# Side-chain changes in a nanobody against a bacterial DUF4242 domain-containing protein

Target, the DUF4242 domain-containing protein: MPRYLIERTFPDGLNLPMNDIGATALGGIIMRNAEKGVTWVQSFVSPDKSKSFCIYDSPSPEAIRSTAQKNSLPVDKITEVRVLDPYFYR

Starting nanobody: QVQLQESGGGLVQAGGSLRLSCAASAALANFKLTGWYRQAPGKERAAAAAAYGDDYTWAADSVKGRFTISRDNAKNTVYLQMNSLKPEDTAVYYCAAFDLSSARGQYWGQGTQVTVSS

Structure prediction before any mutation:
Amino acid sequence: MPRYLIERTFPDGLNLPMNDIGATALGGIIMRNAEKGVTWVQSFVSPDKSKSFCIYDSPSPEAIRSTAQKNSLPVDKITEVRVLDPYFYR
Amino acid sequence: QVQLQESGGGLVQAGGSLRLSCAASAALANFKLTGWYRQAPGKERAAAAAAYGDDYTWAADSVKGRFTISRDNAKNTVYLQMNSLKPEDTAVYYCAAFDLSSARGQYWGQGTQVTVSS
């Protein structure tokens, strides 16, 4: 499965609280992604919450854009990537 | 910006049912995350149920299987169906909507009283 880095900008800050409400939102986002074969791997969020860097496994960048639209999430750029992990070189 | 107004509260006997409504002043369809909170006397306000979109829902353990959140985007309304009501469900119930793209995007109704008598 190809892997992608998705960059997103939130001018007013990402609002994903660490509680049951935020968990509900995350579960719904994951469910919508799965409908198109898109799997969330990991995300990194800037300290001011204005930027996120999301790693997804997906059949295509088009599937990522489709699920982002359904979840009302911005997409600045999608880049196909490969993993480089120090553990792989042992 | 959105204003939320709850209705449908009142007095009900234990074991009964009640349906709360939450009318939004605009574009509720633009808020994918909605919820119902409640505050019983002497307790902190706590989430009772939440929904992402129309079909991904959550309910607190204390109300699971009894409370169901839903929405009608055409009417800009969120609902809470409350079945098998118990006296401990007595509280002020608040509707909420959340904008995931804005740190200040939390909107609350004024609350509606639900009283469950034994």
């Amino acid at each position: 499965m190809p892997r992608y880095l998705i960059e997103r900008t939130f001018p007013d800050g990402l609002n994903l609280p660490m509680n049951d409400i935020g968990a509900t939102a995350l579960g719904g986002i994951i469910m919508r992604n799965a409908e198109k074969g898109v799997t969330w791997v990991q995300s990194f969020v800037s300290p001011d919450k204005s930027k996120s860097f999301c790693i997804y496994d997906s059949p295509s960048p088009e599937a990522i854009r489709s699920t982002a639209q359904k979840n009302s999430l911005p997409v600045d750029k999608i880049t196909e990537v490969r993993v480089l992990d120090p553990y792989f070189y042992r | 910006q959105v204003q939320l107004q709850e209705s449908g509260g009142g007095l009900v006997q234990a074991g009964g049912s009640l349906r709360l409504s939450c009318a939004a002043s605009a574009a509720l369809a633009n808020f994918k995350l909605t919820g119902w909170y409640r505050q019983a006397p002497g307790k902190e306000r706590a989430a009772a149920a939440a929904a992402y979109g129309d079909d991904y829902t959550w309910a607190a353990d204390s109300v699971k299987g009894r409370f169901t959140i839903s929405r009608d985007n055409a009417k800009n309304t969120v609902y809470l169906q409350m079945n098998s009501l118990k006296p401990e469900d007595t509280a002020v119930y608040y509707c909420a909507a959340f904008d995931l793209s804005s740190a200040r995007g939390q909107y609350w109704g004024q609350g509606t009283q639900v009283t469950v008598s034994s």

Residues were numbered sequentially along each chain, not by an antibody scheme. The structures and binding effects described here came from prediction, and none was measured.

The target site combined a helical stretch from Asp20 to Arg32, a loop from Phe10 to Asn19, and the neighbouring Lys70–Pro74 segment. In the starting model, the nanobody's CDR1, CDR2 and framework covered the helix, while CDR3 ran along the loop. This design was the first reference, and each candidate was built from and compared with the best design so far.

## S101G and A103P

Changing S101G and A103P together in CDR3 was predicted to be severely damaging. Ser101 had only brushed the target, but Ala103 had formed backbone hydrogen bonds with target Asp12 and Gly13. The candidate had no reliable binding pose. Proline lacks an amide hydrogen and glycine loosens a chain, so either could have disturbed the pairing of the loops.

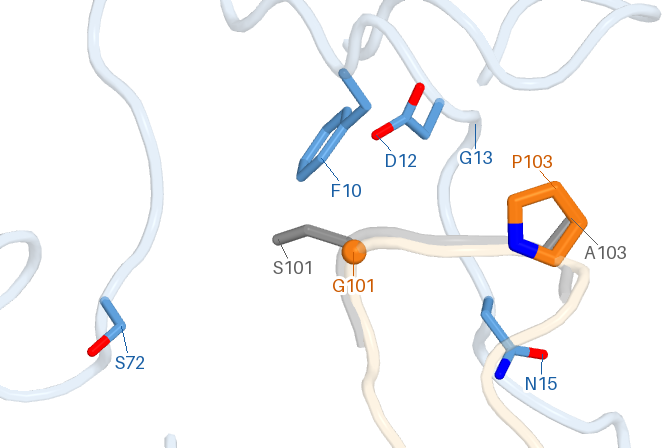
S101G and A103P near target Phe10, Asp12, Gly13, Asn15 and Ser72, with old side chains in gray, new ones in orange and target residues in blue. Here and below, any dashes link polar atoms that lie close in one sampled model; the text follows the consensus of the predictions, so the two can differ.

## D99G and S102R

The CDR3 candidate with D99G and S102R was predicted to bind worse. Both original residues had hydrogen-bonded to target Asn15 through their backbones, and Ser102 had also paired with target Gly13. The new complex could not be modelled with confidence. Added flexibility or the bulk of arginine may have displaced the loop.

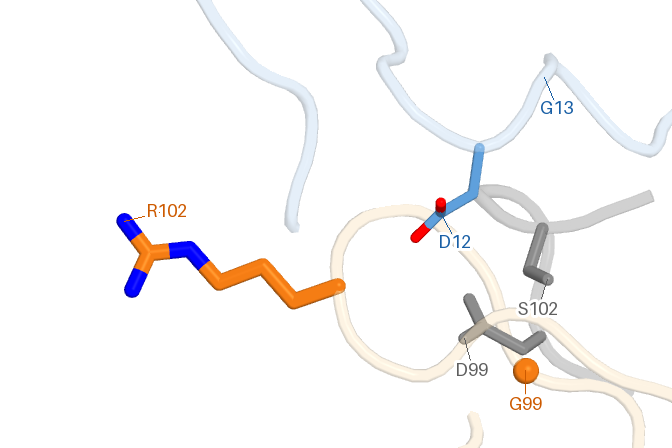
D99G and S102R, laid onto the earlier pose, with target Asp12 and Gly13.

## L100F

On its own, L100F was predicted to be deleterious. Leu100 in CDR3 had paired its backbone with target Asn15 and rested against target Ala25. With phenylalanine, the pose became uncertain, suggesting that a rigid ring fitted poorly between the target's loop and helix.

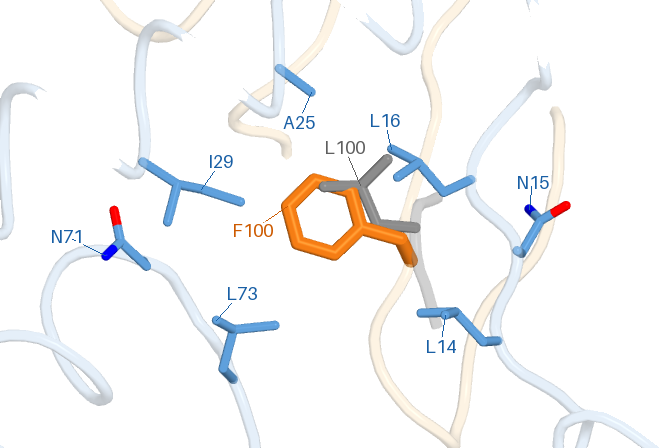
L100F among target Leu14, Asn15, Leu16, Ala25, Ile29 and Leu73.

## L100I and Q106T

Combining L100I with Q106T in CDR3 was predicted to be strongly advantageous. Ile100 kept the backbone bond to target Asn15, though it lost the contact with target Ala25. Thr106 hydrogen-bonded to that same asparagine, which Gln106 had only grazed, and binder Ser101 settled against target Phe10. Both new residues are β-branched and may have steadied an extended loop, but their contributions could not be separated. This candidate became the reference.

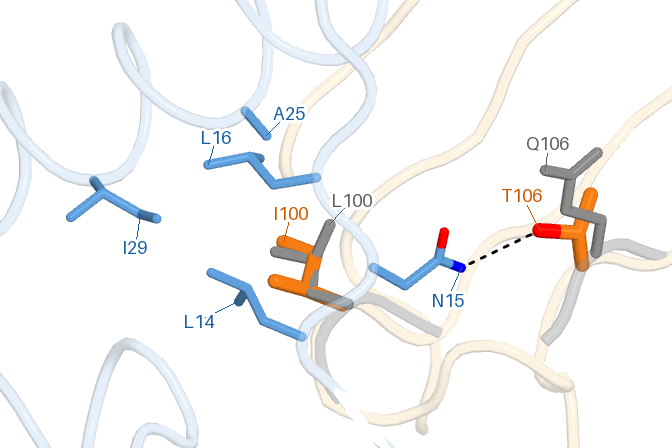
L100I and Q106T with target Leu14, Asn15, Leu16, Ala25 and Ile29.

## D54H and W58L

In CDR2, D54H with W58L was predicted to weaken binding. Asp54 had lain at the edge of target Arg32, whereas histidine found no lasting partner. Trp58 had covered target Asp20 and Thr24; leucine touched Ala23 and Thr24 instead, and framework Ala47 lost target Ile21. Losing the broad ring, or the negative charge near the arginine, could account for the decline.

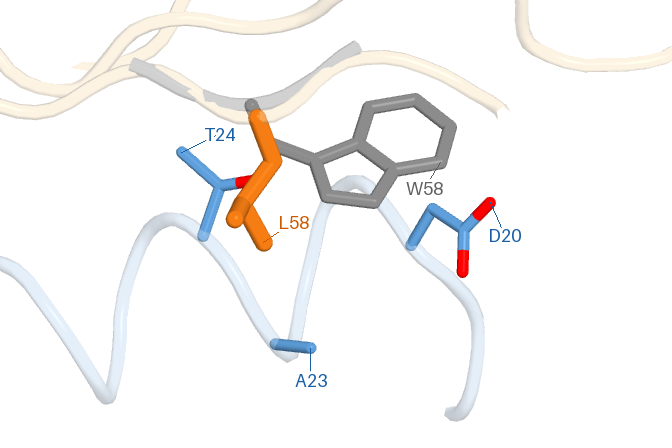
W58L beside target Asp20, Ala23 and Thr24.

## Y52L and I100L

Much worse binding was predicted for Y52L in CDR2 together with the reversion I100L. Tyr52 had lain across target Ala25, Gly28 and Ile29 and hydrogen-bonded to Asn71. Leu52 lost Ile29 and Asn71, contacting target Arg32 instead. Leu100 retained its backbone bond, but binder Ser101 left target Phe10. New contacts elsewhere, including a hydrogen bond from framework Tyr37 to target Asn19, did not compensate. Tyrosine's reach to Asn71 probably mattered, although the reversion may have shared the cost.

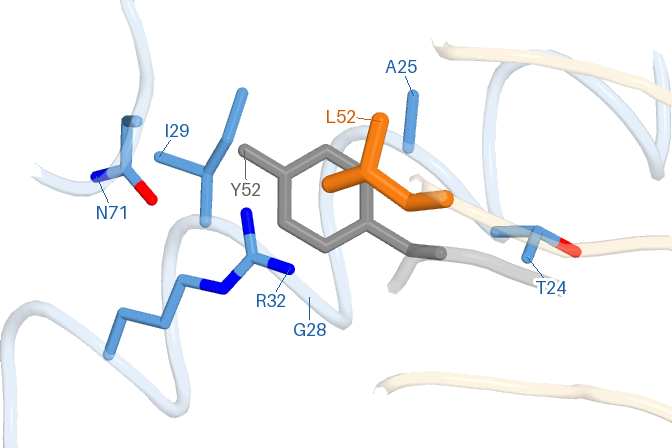
Y52L with target Ala25, Gly28, Ile29, Arg32 and Asn71.

## F98Y and D99N

The CDR3 changes F98Y and D99N were predicted to be beneficial. Phe98 had touched target Ile21, and Tyr98 extended this to Pro17. Asn99 kept the backbone bond to target Asn15. Nearby, binder Leu33 reached target Pro17, Ala50 met Ile21, and Tyr37 hydrogen-bonded to Asn19. Aromatic rings stack well against proline, and removing a negative charge may have suited a loop carrying Asp12, but neither effect was isolated. The new reference carried both changes.

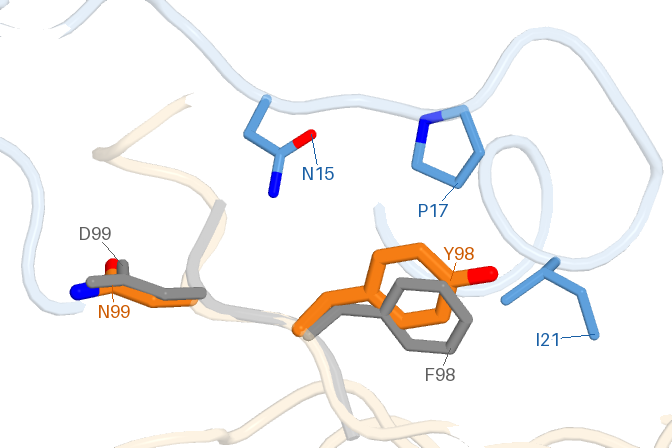
F98Y and D99N with target Asn15, Pro17 and Ile21.

## Y98M and S101Q

Y98M paired with S101Q was predicted to be highly deleterious. Gln101 reproduced serine's contacts with target Phe10 and the Ser72 backbone. Met98 kept target Pro17 but lost Ile21, and the contacts just gained by binder Leu33, Tyr37 and Ala50 disappeared. This pointed towards position 98, where a flexible chain may have supported its neighbours less well than a ring, without excluding a cost from glutamine.

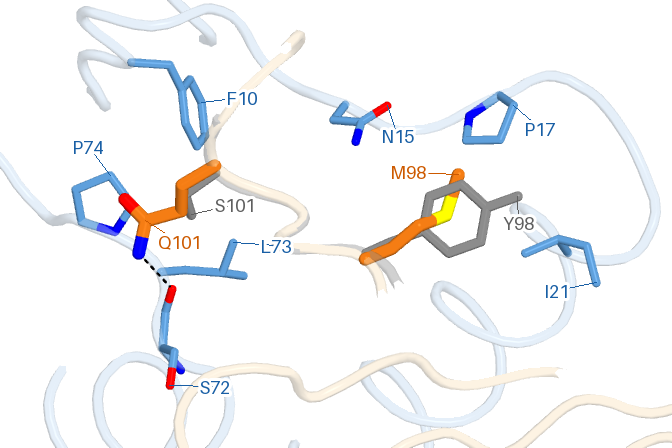
Y98M and S101Q with target Phe10, Pro17, Ile21 and Ser72.

## A50V and Y98M

With A50V in CDR2 and Y98M in CDR3, the nanobody was predicted to bind far worse. Val50 touched target Ile21 and Thr24, as alanine had. Met98 again lost target Ile21, lying against Asn15 and Pro17. Binder Leu33 lost target Pro17, Tyr37 lost its bond to Asn19, and Ala103 no longer pressed against Gly13. The repeated pattern cast suspicion on methionine, though valine could also have contributed.

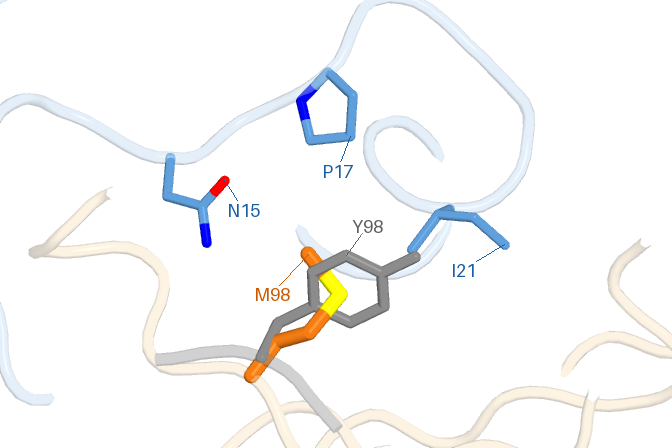
Y98M near target Asn15, Pro17 and Ile21.

## N30S

The CDR1 change N30S was predicted to be neutral. Neither asparagine nor serine had a persistent target contact, consistent with a position outside the interface. Binder Leu33 lost target Pro17 at no evident cost. The reference kept Asn30.

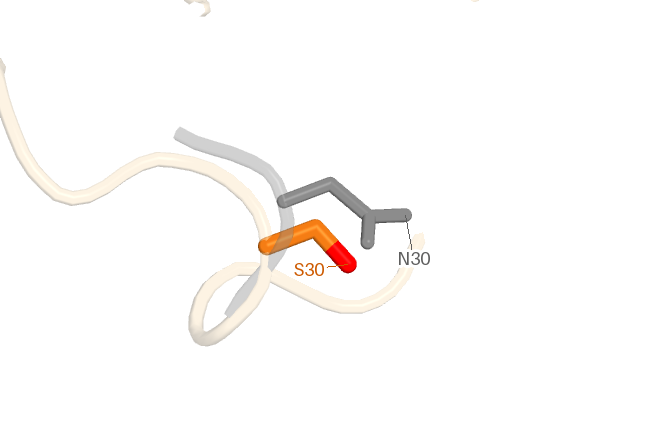
N30S, with no target residue close enough to be drawn.

## Y52R

Made alone, Y52R was predicted to be very damaging. Tyr52 had covered target Ala25, Gly28 and Ile29 while bonding to Asn71, and the arginine candidate yielded no dependable pose. A positive charge probably suited this nonpolar patch near target Arg32 poorly. Like leucine, arginine also lacked tyrosine's ring and hydroxyl.

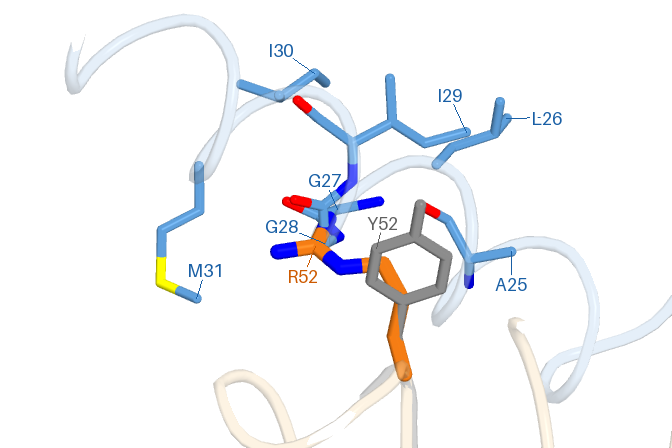
Y52R, laid onto the earlier pose, with target Ala25, Gly28, Ile29 and Met31.

## F31A

F31A in CDR1 was predicted to be advantageous. Neither side chain steadily touched the target, so direct contacts did not explain the gain. In CDR3, Ser102 gained a hydrogen bond to target Asp12, and Arg104 came to rest against it. Meanwhile, Ser102 lost its backbone bond to target Gly13, Ala103 loosened against that glycine, and binder Lys32 lost a bond to the target Lys70 backbone. Removing the ring may have let the loops resettle. Ala31 was carried into the reference.

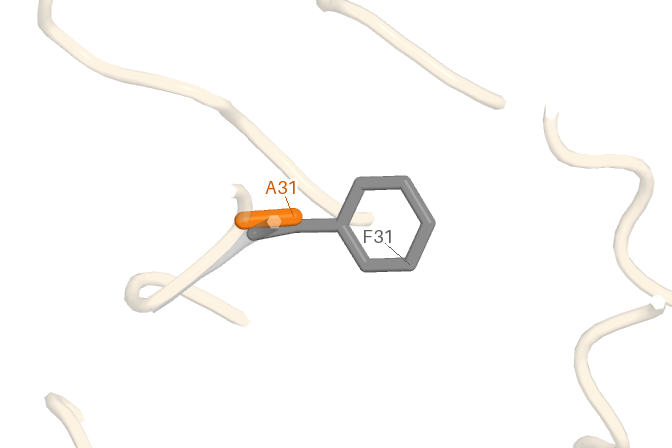
F31A, with no target residue near enough to show.

## N99L and R104H

A large loss of binding was predicted for N99L with R104H in CDR3. Asn99 had made a backbone bond to target Asn15, and Arg104 a salt bridge with target Asp12. No trustworthy pose remained. Histidine, shorter and mostly uncharged, would struggle to keep that bridge, and leucine may have altered the loop's shape.

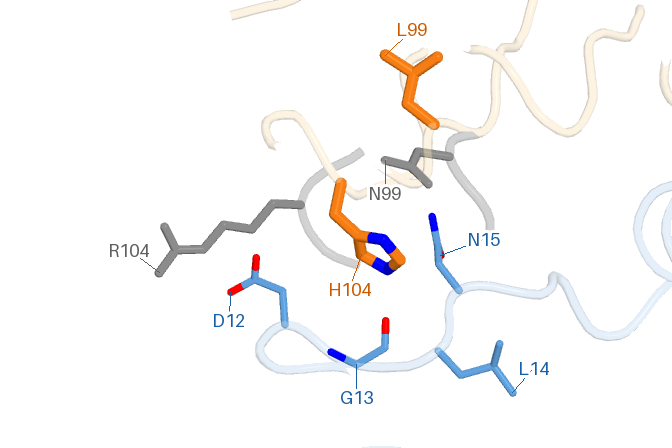
N99L and R104H, laid onto the earlier pose, with target Asp12, Gly13, Leu14 and Asn15.

## L33Q and Y56Q

Introducing L33Q in CDR1 and Y56Q in CDR2 was predicted to be strongly deleterious. Leu33 had nestled against target Pro17, Ile21 and Ala25, while Tyr56 had covered target Thr24, Gly27, Gly28 and Met31. The candidate could not be placed confidently. Polar amides were plausibly poor substitutes on these largely nonpolar surfaces, especially where the glycines left room for a flat ring.

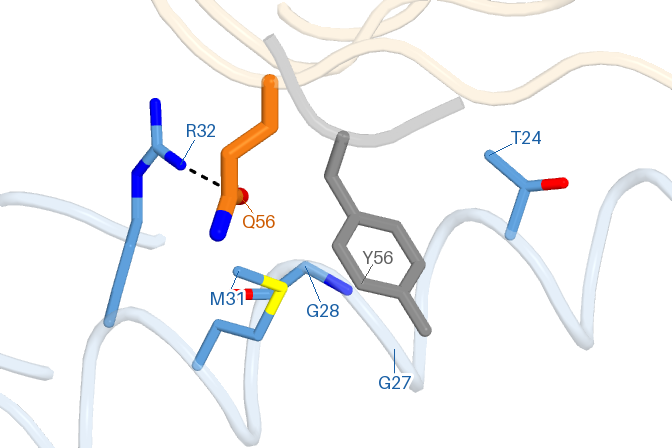
Y56Q beside target Thr24, Gly27, Gly28, Met31 and Arg32.

## L33I and Y98Q

The candidate carrying L33I and Y98Q was predicted to bind much worse. Ile33 kept target Ile21 and Ala25 but lost Pro17, and Gln98 only skimmed the residues that tyrosine had covered. Although binder Ile100 gained target Ile29, Tyr37 lost its bond to Asn19, Ala50 lost Ile21, and Ser102 lost its bond to Asp12. As with methionine, this suggested a need for a ring at position 98, though a second change was again present.

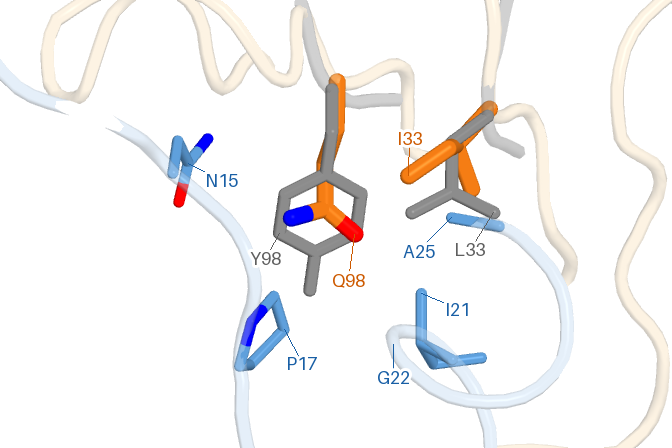
L33I and Y98Q with target Asn15, Pro17, Ile21 and Ala25.

## A50V

By itself, A50V was predicted to be severely damaging. Ala50 had touched target Ile21 and Thr24, but valine retained only Thr24. Binder Leu33 traded target Pro17 for Thr24, and Tyr37 lost its bond to Asn19. The added bulk probably shifted the nanobody on the helix. Valine could therefore also have explained much of the earlier loss with Y98M.

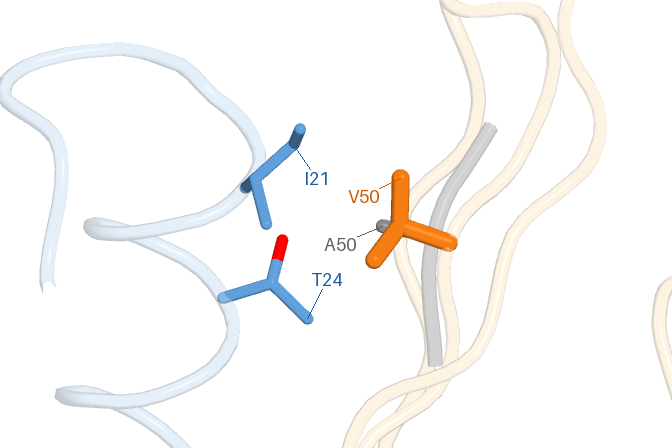
A50V against target Ile21 and Thr24.

## The final design and what the target favored

The best design overall combined F31A, F98Y, D99N, L100I and Q106T. It had a confidently modelled interface and was predicted to bind far better than the start.

Final nanobody: QVQLQESGGGLVQAGGSLRLSCAASAALANAKLTGWYRQAPGKERAAAAAAYGDDYTWAADSVKGRFTISRDNAKNTVYLQMNSLKPEDTAVYYCAAYNISSARGTYWGQGTQVTVSS

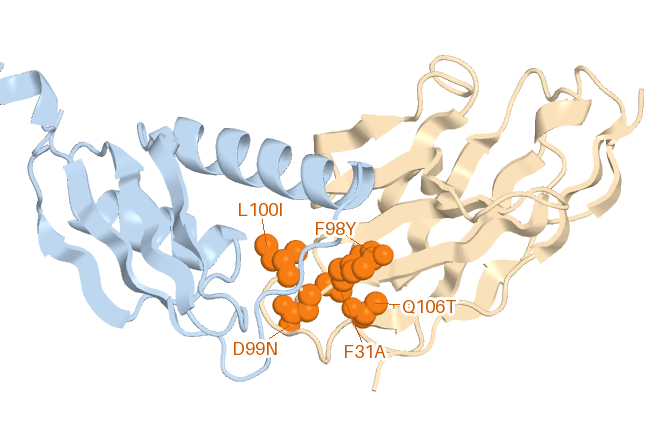
The final complex, with the target in pale blue, the nanobody in pale orange and side chains that differ from the start as orange spheres.

On the target helix, the predictions favored close, mostly nonpolar packing. Target Pro17 and Ile21 were best served by binder Leu33 and an aromatic residue at 98, with a small alanine at 50 and Tyr37 bonding to target Asn19. Binder Tyr52, Tyr56 and Trp58 covered the helix, with Tyr52 reaching target Asn71 and Asp55 pairing with target Arg32.

Along the target loop, the predictions favored backbone hydrogen bonds from CDR3 to Asp12, Gly13 and Asn15. The preferred side chains were aliphatic Ile100, polar Asn99 and Thr106, small residues from 101 to 103, and positive Arg104 opposite target Asp12. Away from the interface, alanine was preferred to phenylalanine at binder position 31.

The clearest changes to avoid, each tested alone, were valine at 50, arginine at 52 and phenylalanine at 100. Paired changes also argued, less directly, against removing the interface aromatics, putting glycine or proline into CDR3, or giving up the charge at 104.